# A nanobody against ribosomal protein bL25

## The starting interface

The starting design was a nanobody that laid its CDR2 and CDR3 loops across the strands of its target, the L25 domain of an Actinomycetota bL25, a protein of the large ribosomal subunit.

Target sequence: MEERTLAAAKGRSTGSRESRRLVRAGRVPAIVYGGGEESVLLTVDSQEFERFMRTTPPGERVVSLRFDDGTAMTVTTHQVDRHPFRDYVRHVDFLRTSVS

Starting nanobody: QVQLQQSGGGLVQAGGSLRLSCAASGRSFSRYLMGWFRQAPGKEREFVGGIANVGGATTYADSVRGRFTISRDDAKATVYLQMNSLKPEDTAVYYCATVKTMYRALMGEGADIWGQGTQVTVSS

Modelled complex:
């Protein structure tokens, strides 16, 4: 089975203004937590994330986040926040998983 | 509806510890993500930390990481904030809340149901 991956970028500022800027730039702001490690703020590409959601059944949404430094982490989508009136993802909570 | 009742708090010397509790009434506590927030006089409310409804996963503000620990007991429908190594800068009214996502809680947003608040005062 081919592993699902999403390119991700770490290291961003916080705040609602920054989050709206990222969404306008085609990025989905996100956080990763759990697994006994510190949380990480990151972004993923909006089109790639939407494709992942369309092609992956609920309960099977495990994905490898790959960073430009060559590292990766395996996560599941834990909470997905969509705009209440427009159908786009505003941000995502990812949960670290040891299962790959 | 869910209601949150806080307890604990009070006056403590710098370096001391306190544990705050936040008990939920109503069903389905185990489905909620929970957050702790605080507001010092004259300042905006800020995120302290949160706990997910799966695996006990926690997230903390940088200012409290390593000193504060959040836990939950779903059987008692209660979330706790253990505060250690307290500093005068930790003086604030502390609130628990249900939150929609951890991301929004970190941004100081997305809280739905709030507890009544409890005062914590750390003397130097």

Residues are numbered sequentially along each chain, not by an antibody scheme. All structures and outcomes here were computed, and none was tested experimentally.

The binder's CDR2 rested against the target's Tyr33, Ser39, His78 and Leu95, while Leu33 of CDR1 met the target's Gln79. In CDR3, Met102 and Tyr103 formed backbone hydrogen bonds to the target's Asp93, and the later part of the loop reached target residues Thr14 to Ser16. Each round applied one or two substitutions to the best design so far and was judged against it.

## CDR3 and the surface around the target's Pro29

Round 1 combined Leu33Phe with Tyr103Arg, and the modelled interaction became much weaker. Tyr103 had lain against the target's Pro29, Ala30, Ile31, Leu41 and His91 and hydrogen-bonded to Ser19. The variant could not be placed reliably. A positive charge on that largely nonpolar patch, or a rigid ring beside the target's Gln79, could have been responsible.

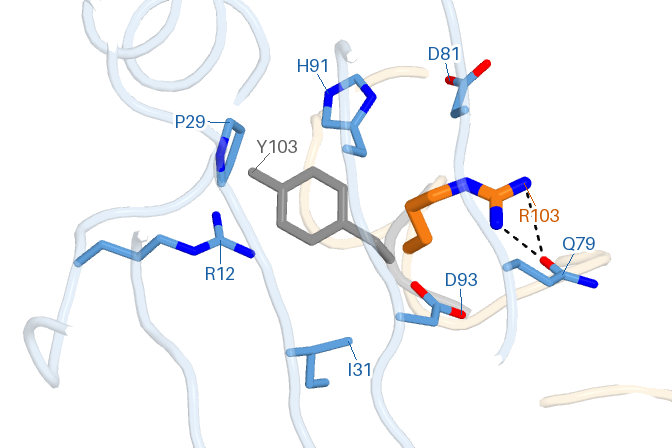
Tyr103Arg near the target's Pro29, Ile31, His91 and Asp93, with the old side chain in gray, the new one in orange and target residues in blue. In every panel, a dashed line is a polar contact in that particular model; the text follows the consensus of the predictions, so the two can differ.

Round 2 paired Thr59Phe with Tyr103Asp and left the modelled interaction about level. Asp103 gave up the target's Ser19 and Leu41 but formed a salt bridge with Arg12 and a hydrogen bond to His91. Phe59 exchanged the target's Ser39 for Ile31 and Tyr33. Gains and losses may have cancelled, and neither substitution was kept.

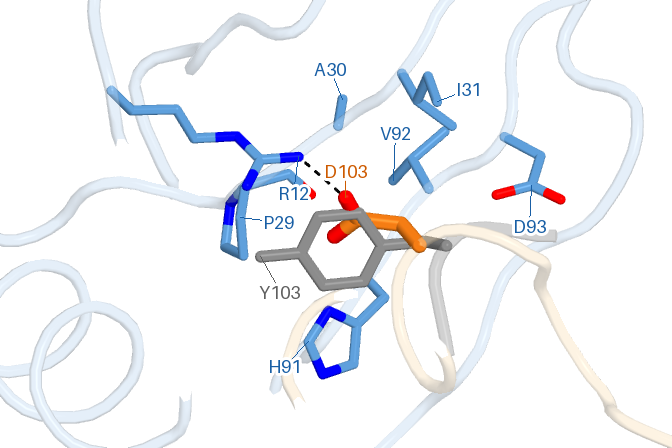
Tyr103Asp with the target's Arg12, Pro29, Ile31, His91 and Asp93.

In round 3, Tyr103Thr outperformed the starting design in silico and became the best design so far. Threonine retained the target's Pro29, Ala30 and His91, and added hydrogen bonds to Asp93 and the backbone of Ile31 and Val92. The binder's Lys100 also reached the target's Asp81. A compact residue plausibly let the loop settle more closely against the strands, outweighing the lost contacts with Ser19 and Leu41.

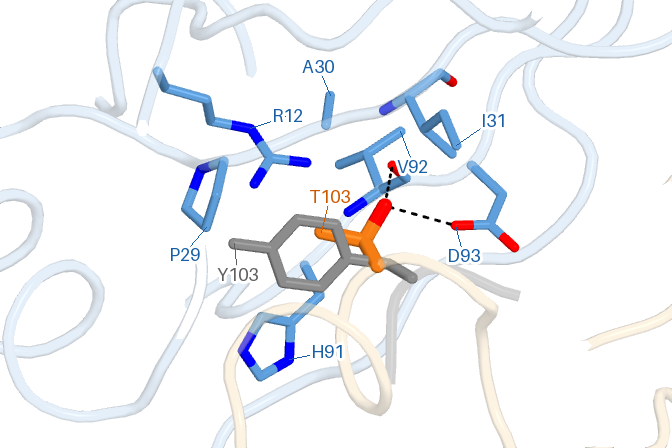
Tyr103Thr among the target's Pro29, Ala30, Ile31, Val92 and Asp93.

## The target strand from His78 to Asp81

Leu33Tyr and Asn53Gln, made together in round 4, underperformed badly in silico. Leu33 had touched the target's Gln79, and Asn53 had hydrogen-bonded to His78. No dependable binding geometry emerged for the variant. Both replacements were larger and may have crowded this strand, though their effects could not be separated.

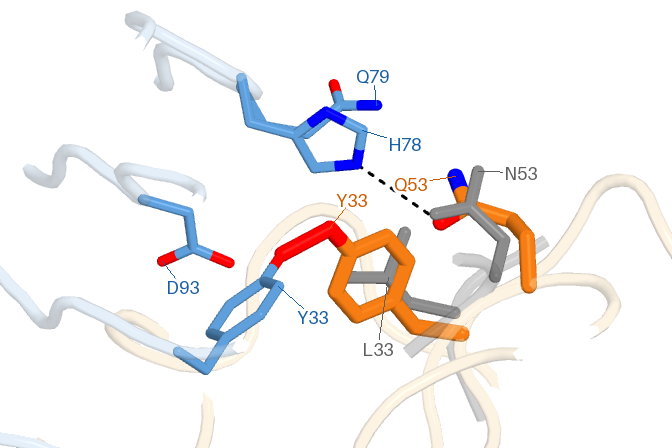
Leu33Tyr and Asn53Gln beside the target's His78 and Gln79.

Round 5 introduced Arg104Tyr alone, which greatly weakened the modelled interaction. Tyrosine still lay against the target's His91 but could not reproduce the arginine's salt bridge with Asp81. The binder's Lys100 left Asp81 and sat near the target's Arg90, a like charge, while the binder's Glu109 lost its salt bridge to that arginine. The damage therefore seemed to spread through a network of charges.

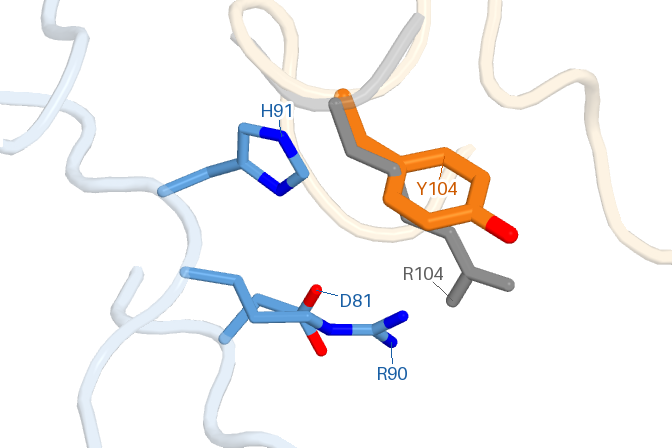
Arg104Tyr with the target's Asp81, Arg90 and His91.

With Leu33Phe and Ala52Gly in round 6, the modelled interaction was far weaker. The complex was too uncertain to interpret, but glycine removed the methyl group that had touched the target's Tyr33, and phenylalanine added bulk beside Gln79. Every variant with an aromatic ring at binder position 33 had fared poorly, although always alongside another substitution.

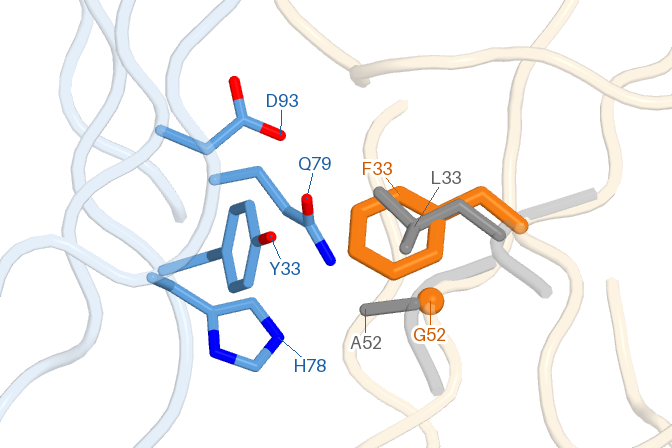
Leu33Phe and Ala52Gly near the target's Tyr33, His78 and Gln79.

Round 7 tested Thr101Arg, which underperformed by a wide margin in silico. Thr101 had nestled among the target's Gln79, Val80, Asp81 and Asp93, and the variant found no well-defined position on the target. Nearby aspartates might seem to invite arginine, but the site probably lacked room for so long a side chain.

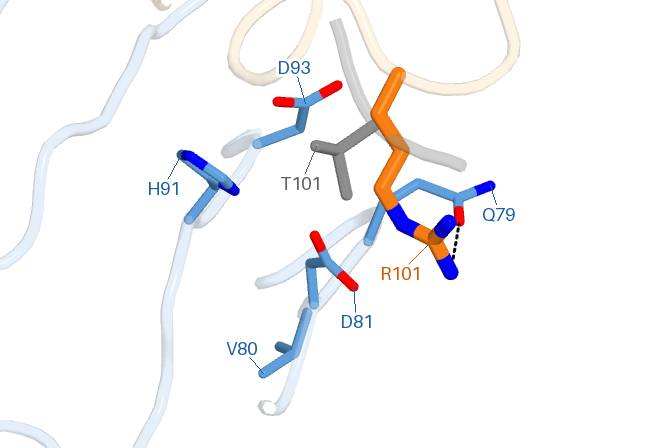
Thr101Arg with the target's Gln79, Val80, Asp81 and Asp93.

## Around the target's Tyr33, Thr14 and His78

Thr59Ser and Met102Ile made little difference to the modelled interaction in round 8 and were not carried forward. Like methionine, Ile102 leaned on the target's Tyr33 and kept the backbone hydrogen bond to Asp93. Ser59 only grazed the target's Ile31 and Ser39, where threonine had made firmer contact. Both positions appeared to tolerate conservative changes.

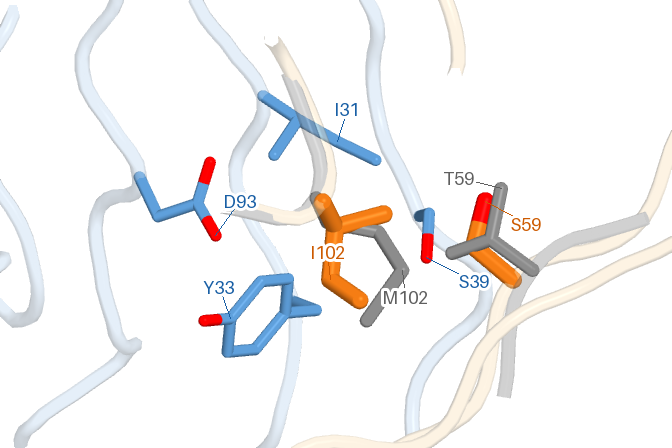
Met102Ile and Thr59Ser near the target's Ile31, Tyr33, Ser39 and Asp93.

In round 9, Leu106Gln with Gly108Ser made the modelled interaction much weaker. Leu106 had touched the target's Thr14 and shared a backbone hydrogen bond with Gly15, while Gly108 had skimmed Gly15 and Ser16. The variant's placement was unresolved. Losing either a nonpolar side chain or the backbone freedom of glycine might have unsettled the loop.

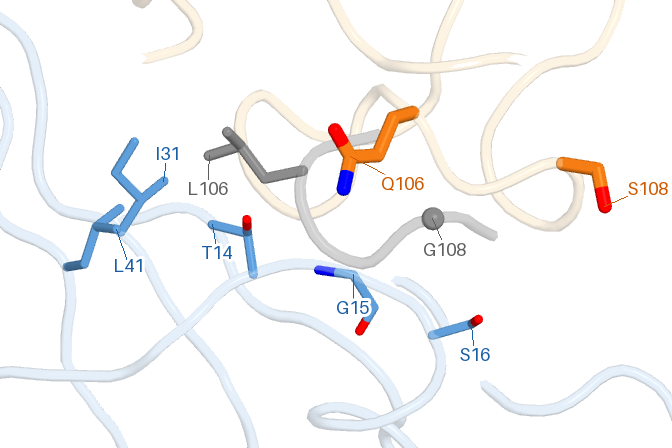
Leu106Gln and Gly108Ser, laid onto the earlier design's pose, near the target's Thr14, Gly15 and Ser16.

Round 10 brought Arg104Val together with Leu106His, and the pair underperformed severely in silico. Valine could not pair with the target's Asp81 as arginine had, and histidine put a polar ring where leucine had met Thr14. With no trustworthy complex to inspect, either remained a possible cause.

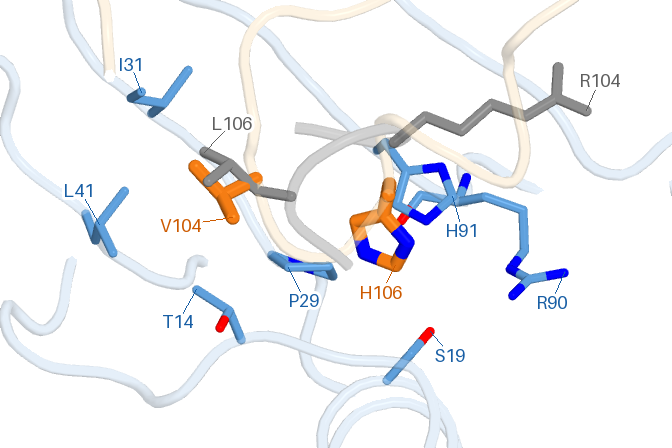
Leu106His and Arg104Val, laid onto the earlier design's pose, near the target's Thr14, Leu41, Arg90 and His91.

The modelled interaction weakened sharply in round 11, which combined Val54Leu and Met102Arg. Val54 had fitted against the target's His78 and Leu95, and Met102 against Tyr33. The variant did not dock convincingly. A charge in place of the nonpolar methionine was a plausible cause, but the longer leucine could not be excluded.

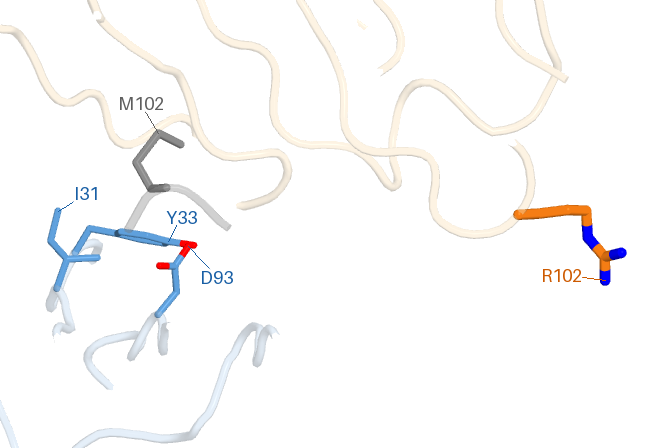
Met102Arg, laid onto the earlier design's pose, with the target's Ile31, Tyr33 and Asp93.

Asn53Leu, the only substitution in round 12, underperformed heavily in silico. Leucine is close to asparagine in size but could not make its hydrogen bond to the target's His78, and it held no consistent contact with the target. The binder's Leu33 also lost touch with the target's Gln79, suggesting that the hydrogen bond had helped to position this side of the interface.

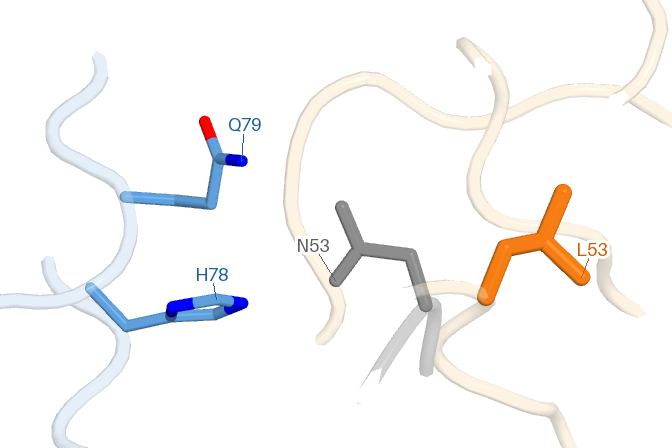
Asn53Leu beside the target's His78 and Gln79.

## CDR3 across the target's strands

Round 13 combined Thr103Val and Leu106Val, and the modelled interaction grew stronger, making this the best design so far. Val103 lost the additional hydrogen bonds of threonine but kept the backbone bond to the target's Asp93, and fitted against Pro29, Ala30, Ile31 and His91. Val106 met the target's Leu41, where leucine had met Thr14 and Gly15. The binder's Met102 gained contact with the target's Ile31, while Arg104 lost its salt bridge to Asp81. Better nonpolar packing probably outweighed the polar losses, though neither valine could be credited alone.

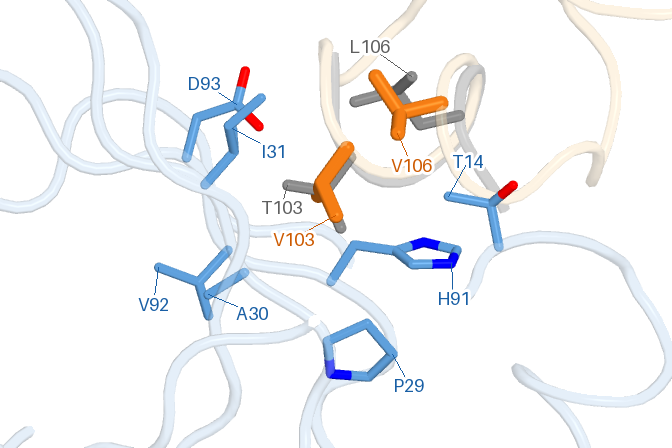
Thr103Val and Leu106Val with the target's Thr14, Pro29, Ala30, Ile31 and His91.

In round 14, Thr101Ser weakened the modelled interaction. Threonine had sat snugly against the target's Gln79, His91 and Asp93, which serine only brushed, and the binder's Lys100 lost contact with the target's Asp81. Taken with the earlier arginine, this suggested a site closely matched to threonine's size, methyl group included.

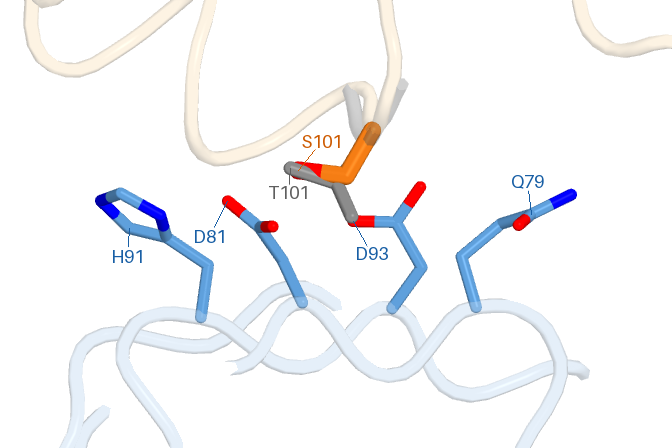
Thr101Ser with the target's Gln79, Asp81, His91 and Asp93.

Ala52Asp and Met102Trp followed in round 15 and underperformed markedly in silico. Both original residues had touched the target's Tyr33, and Met102 had also reached Ile31. No credible arrangement was found for the variant. Burying a carboxylate or accommodating a bulky indole beside that tyrosine could each have been costly.

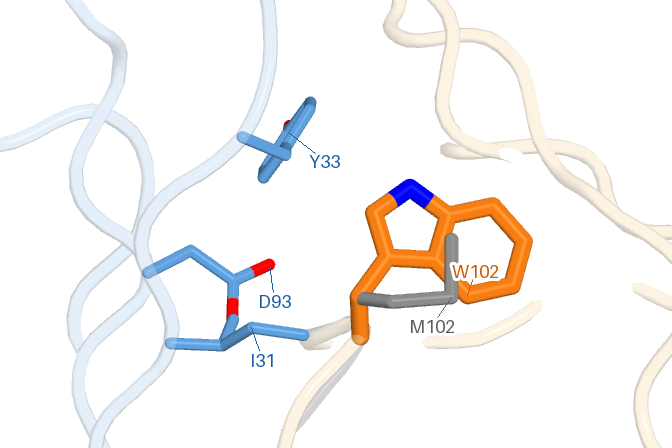
Met102Trp near the target's Ile31, Tyr33 and Asp93.

Round 16 tried Val103Met, and the modelled interaction became weaker. Methionine kept valine's contacts and extended to the target's Leu41. The binder's Arg104 even regained its salt bridge with the target's Asp81, although Thr101 lost His91. These contacts did not readily explain the decline, but a short, branched side chain may have steadied the loop better than a long, flexible one.

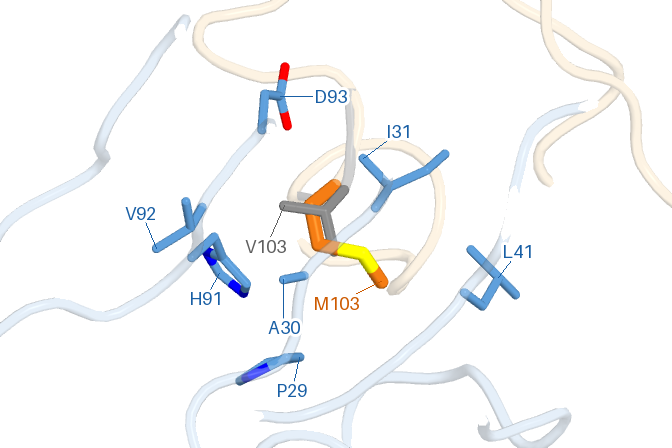
Val103Met among the target's Pro29, Ala30, Ile31, Leu41 and His91.

For Met102Lys with Gly108Thr in round 17, the modelled interaction was far weaker. Lysine brought a charge to the position facing the target's Ile31 and Tyr33, and threonine replaced a glycine lying close to Ser16. The binding geometry was left undetermined. The result echoed earlier variants with a basic residue at 102 or a side chain at 108, without isolating either.

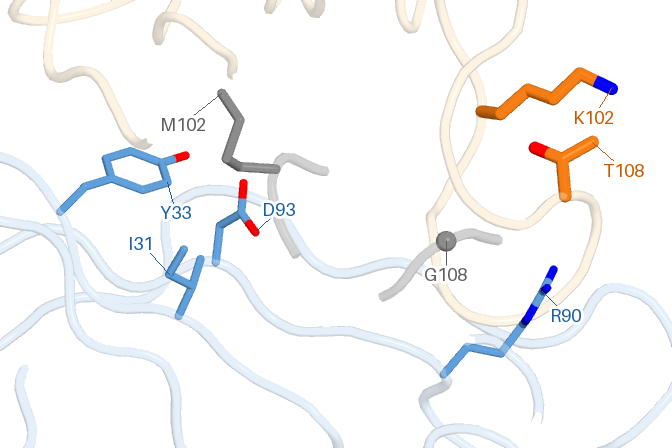
Met102Lys and Gly108Thr, laid onto the earlier design's pose, near the target's Ile31, Tyr33, Arg90 and Asp93.

Round 18 made the substitution Lys100Arg, which left the modelled interaction essentially unchanged. Arginine touched the target's Asp81 just as lysine had, so the two basic residues appeared interchangeable, and lysine was retained.

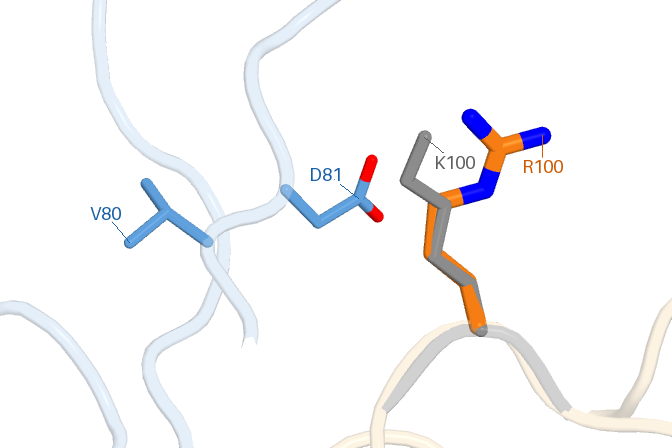
Lys100Arg beside the target's Val80 and Asp81.

## What the target wants from a binder

The best design overall came from round 13 and differed from the start only by Tyr103Val and Leu106Val. It far outperformed the starting design in silico, with a confidently predicted interface.

Final nanobody: QVQLQQSGGGLVQAGGSLRLSCAASGRSFSRYLMGWFRQAPGKEREFVGGIANVGGATTYADSVRGRFTISRDDAKATVYLQMNSLKPEDTAVYYCATVKTMVRAVMGEGADIWGQGTQVTVSS

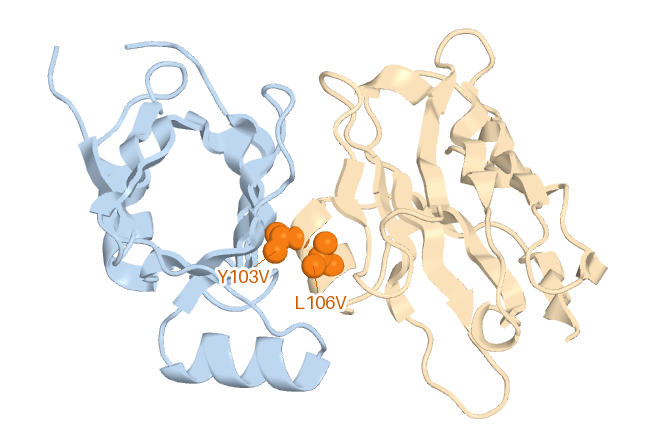
The whole final complex, with the target in pale blue, the binder in pale orange and the side chains that differ from the start as orange spheres.

The predictions favored a CDR3 held to the target's Asp93 by backbone hydrogen bonds from binder positions 102 and 103. Position 103 did best with a small, branched side chain against the target's Pro29, Ala30, Ile31 and His91: threonine surpassed tyrosine, and valine surpassed methionine. Position 102 suited methionine, or apparently isoleucine, against the target's Tyr33, and position 101 preferred threonine to both serine and arginine. Further along, the binder's Val106 met the target's Leu41, Met107 spread over the region from Thr14 to Ser19, and Glu109 hydrogen-bonded to Ser19 and His91.

Around that core, the predictions favored keeping the binder's Asn53 for its hydrogen bond to the target's His78, and a basic residue at 100 beside Asp81. Arg104 was also preferred to tyrosine, although its salt bridge was absent from the final design. Binder position 59 appeared permissive.

The clearest changes to avoid were arginine at 101, leucine at 53 and tyrosine at 104. Paired substitutions cast less certain doubt on aromatic rings at 33, charge or great bulk at 102, arginine at 103, polar residues at 106, and replacement of Ala52 or Gly108. Overall, predicted binding favored compact, well-fitted side chains at the centre, supported by specific polar contacts at the edge.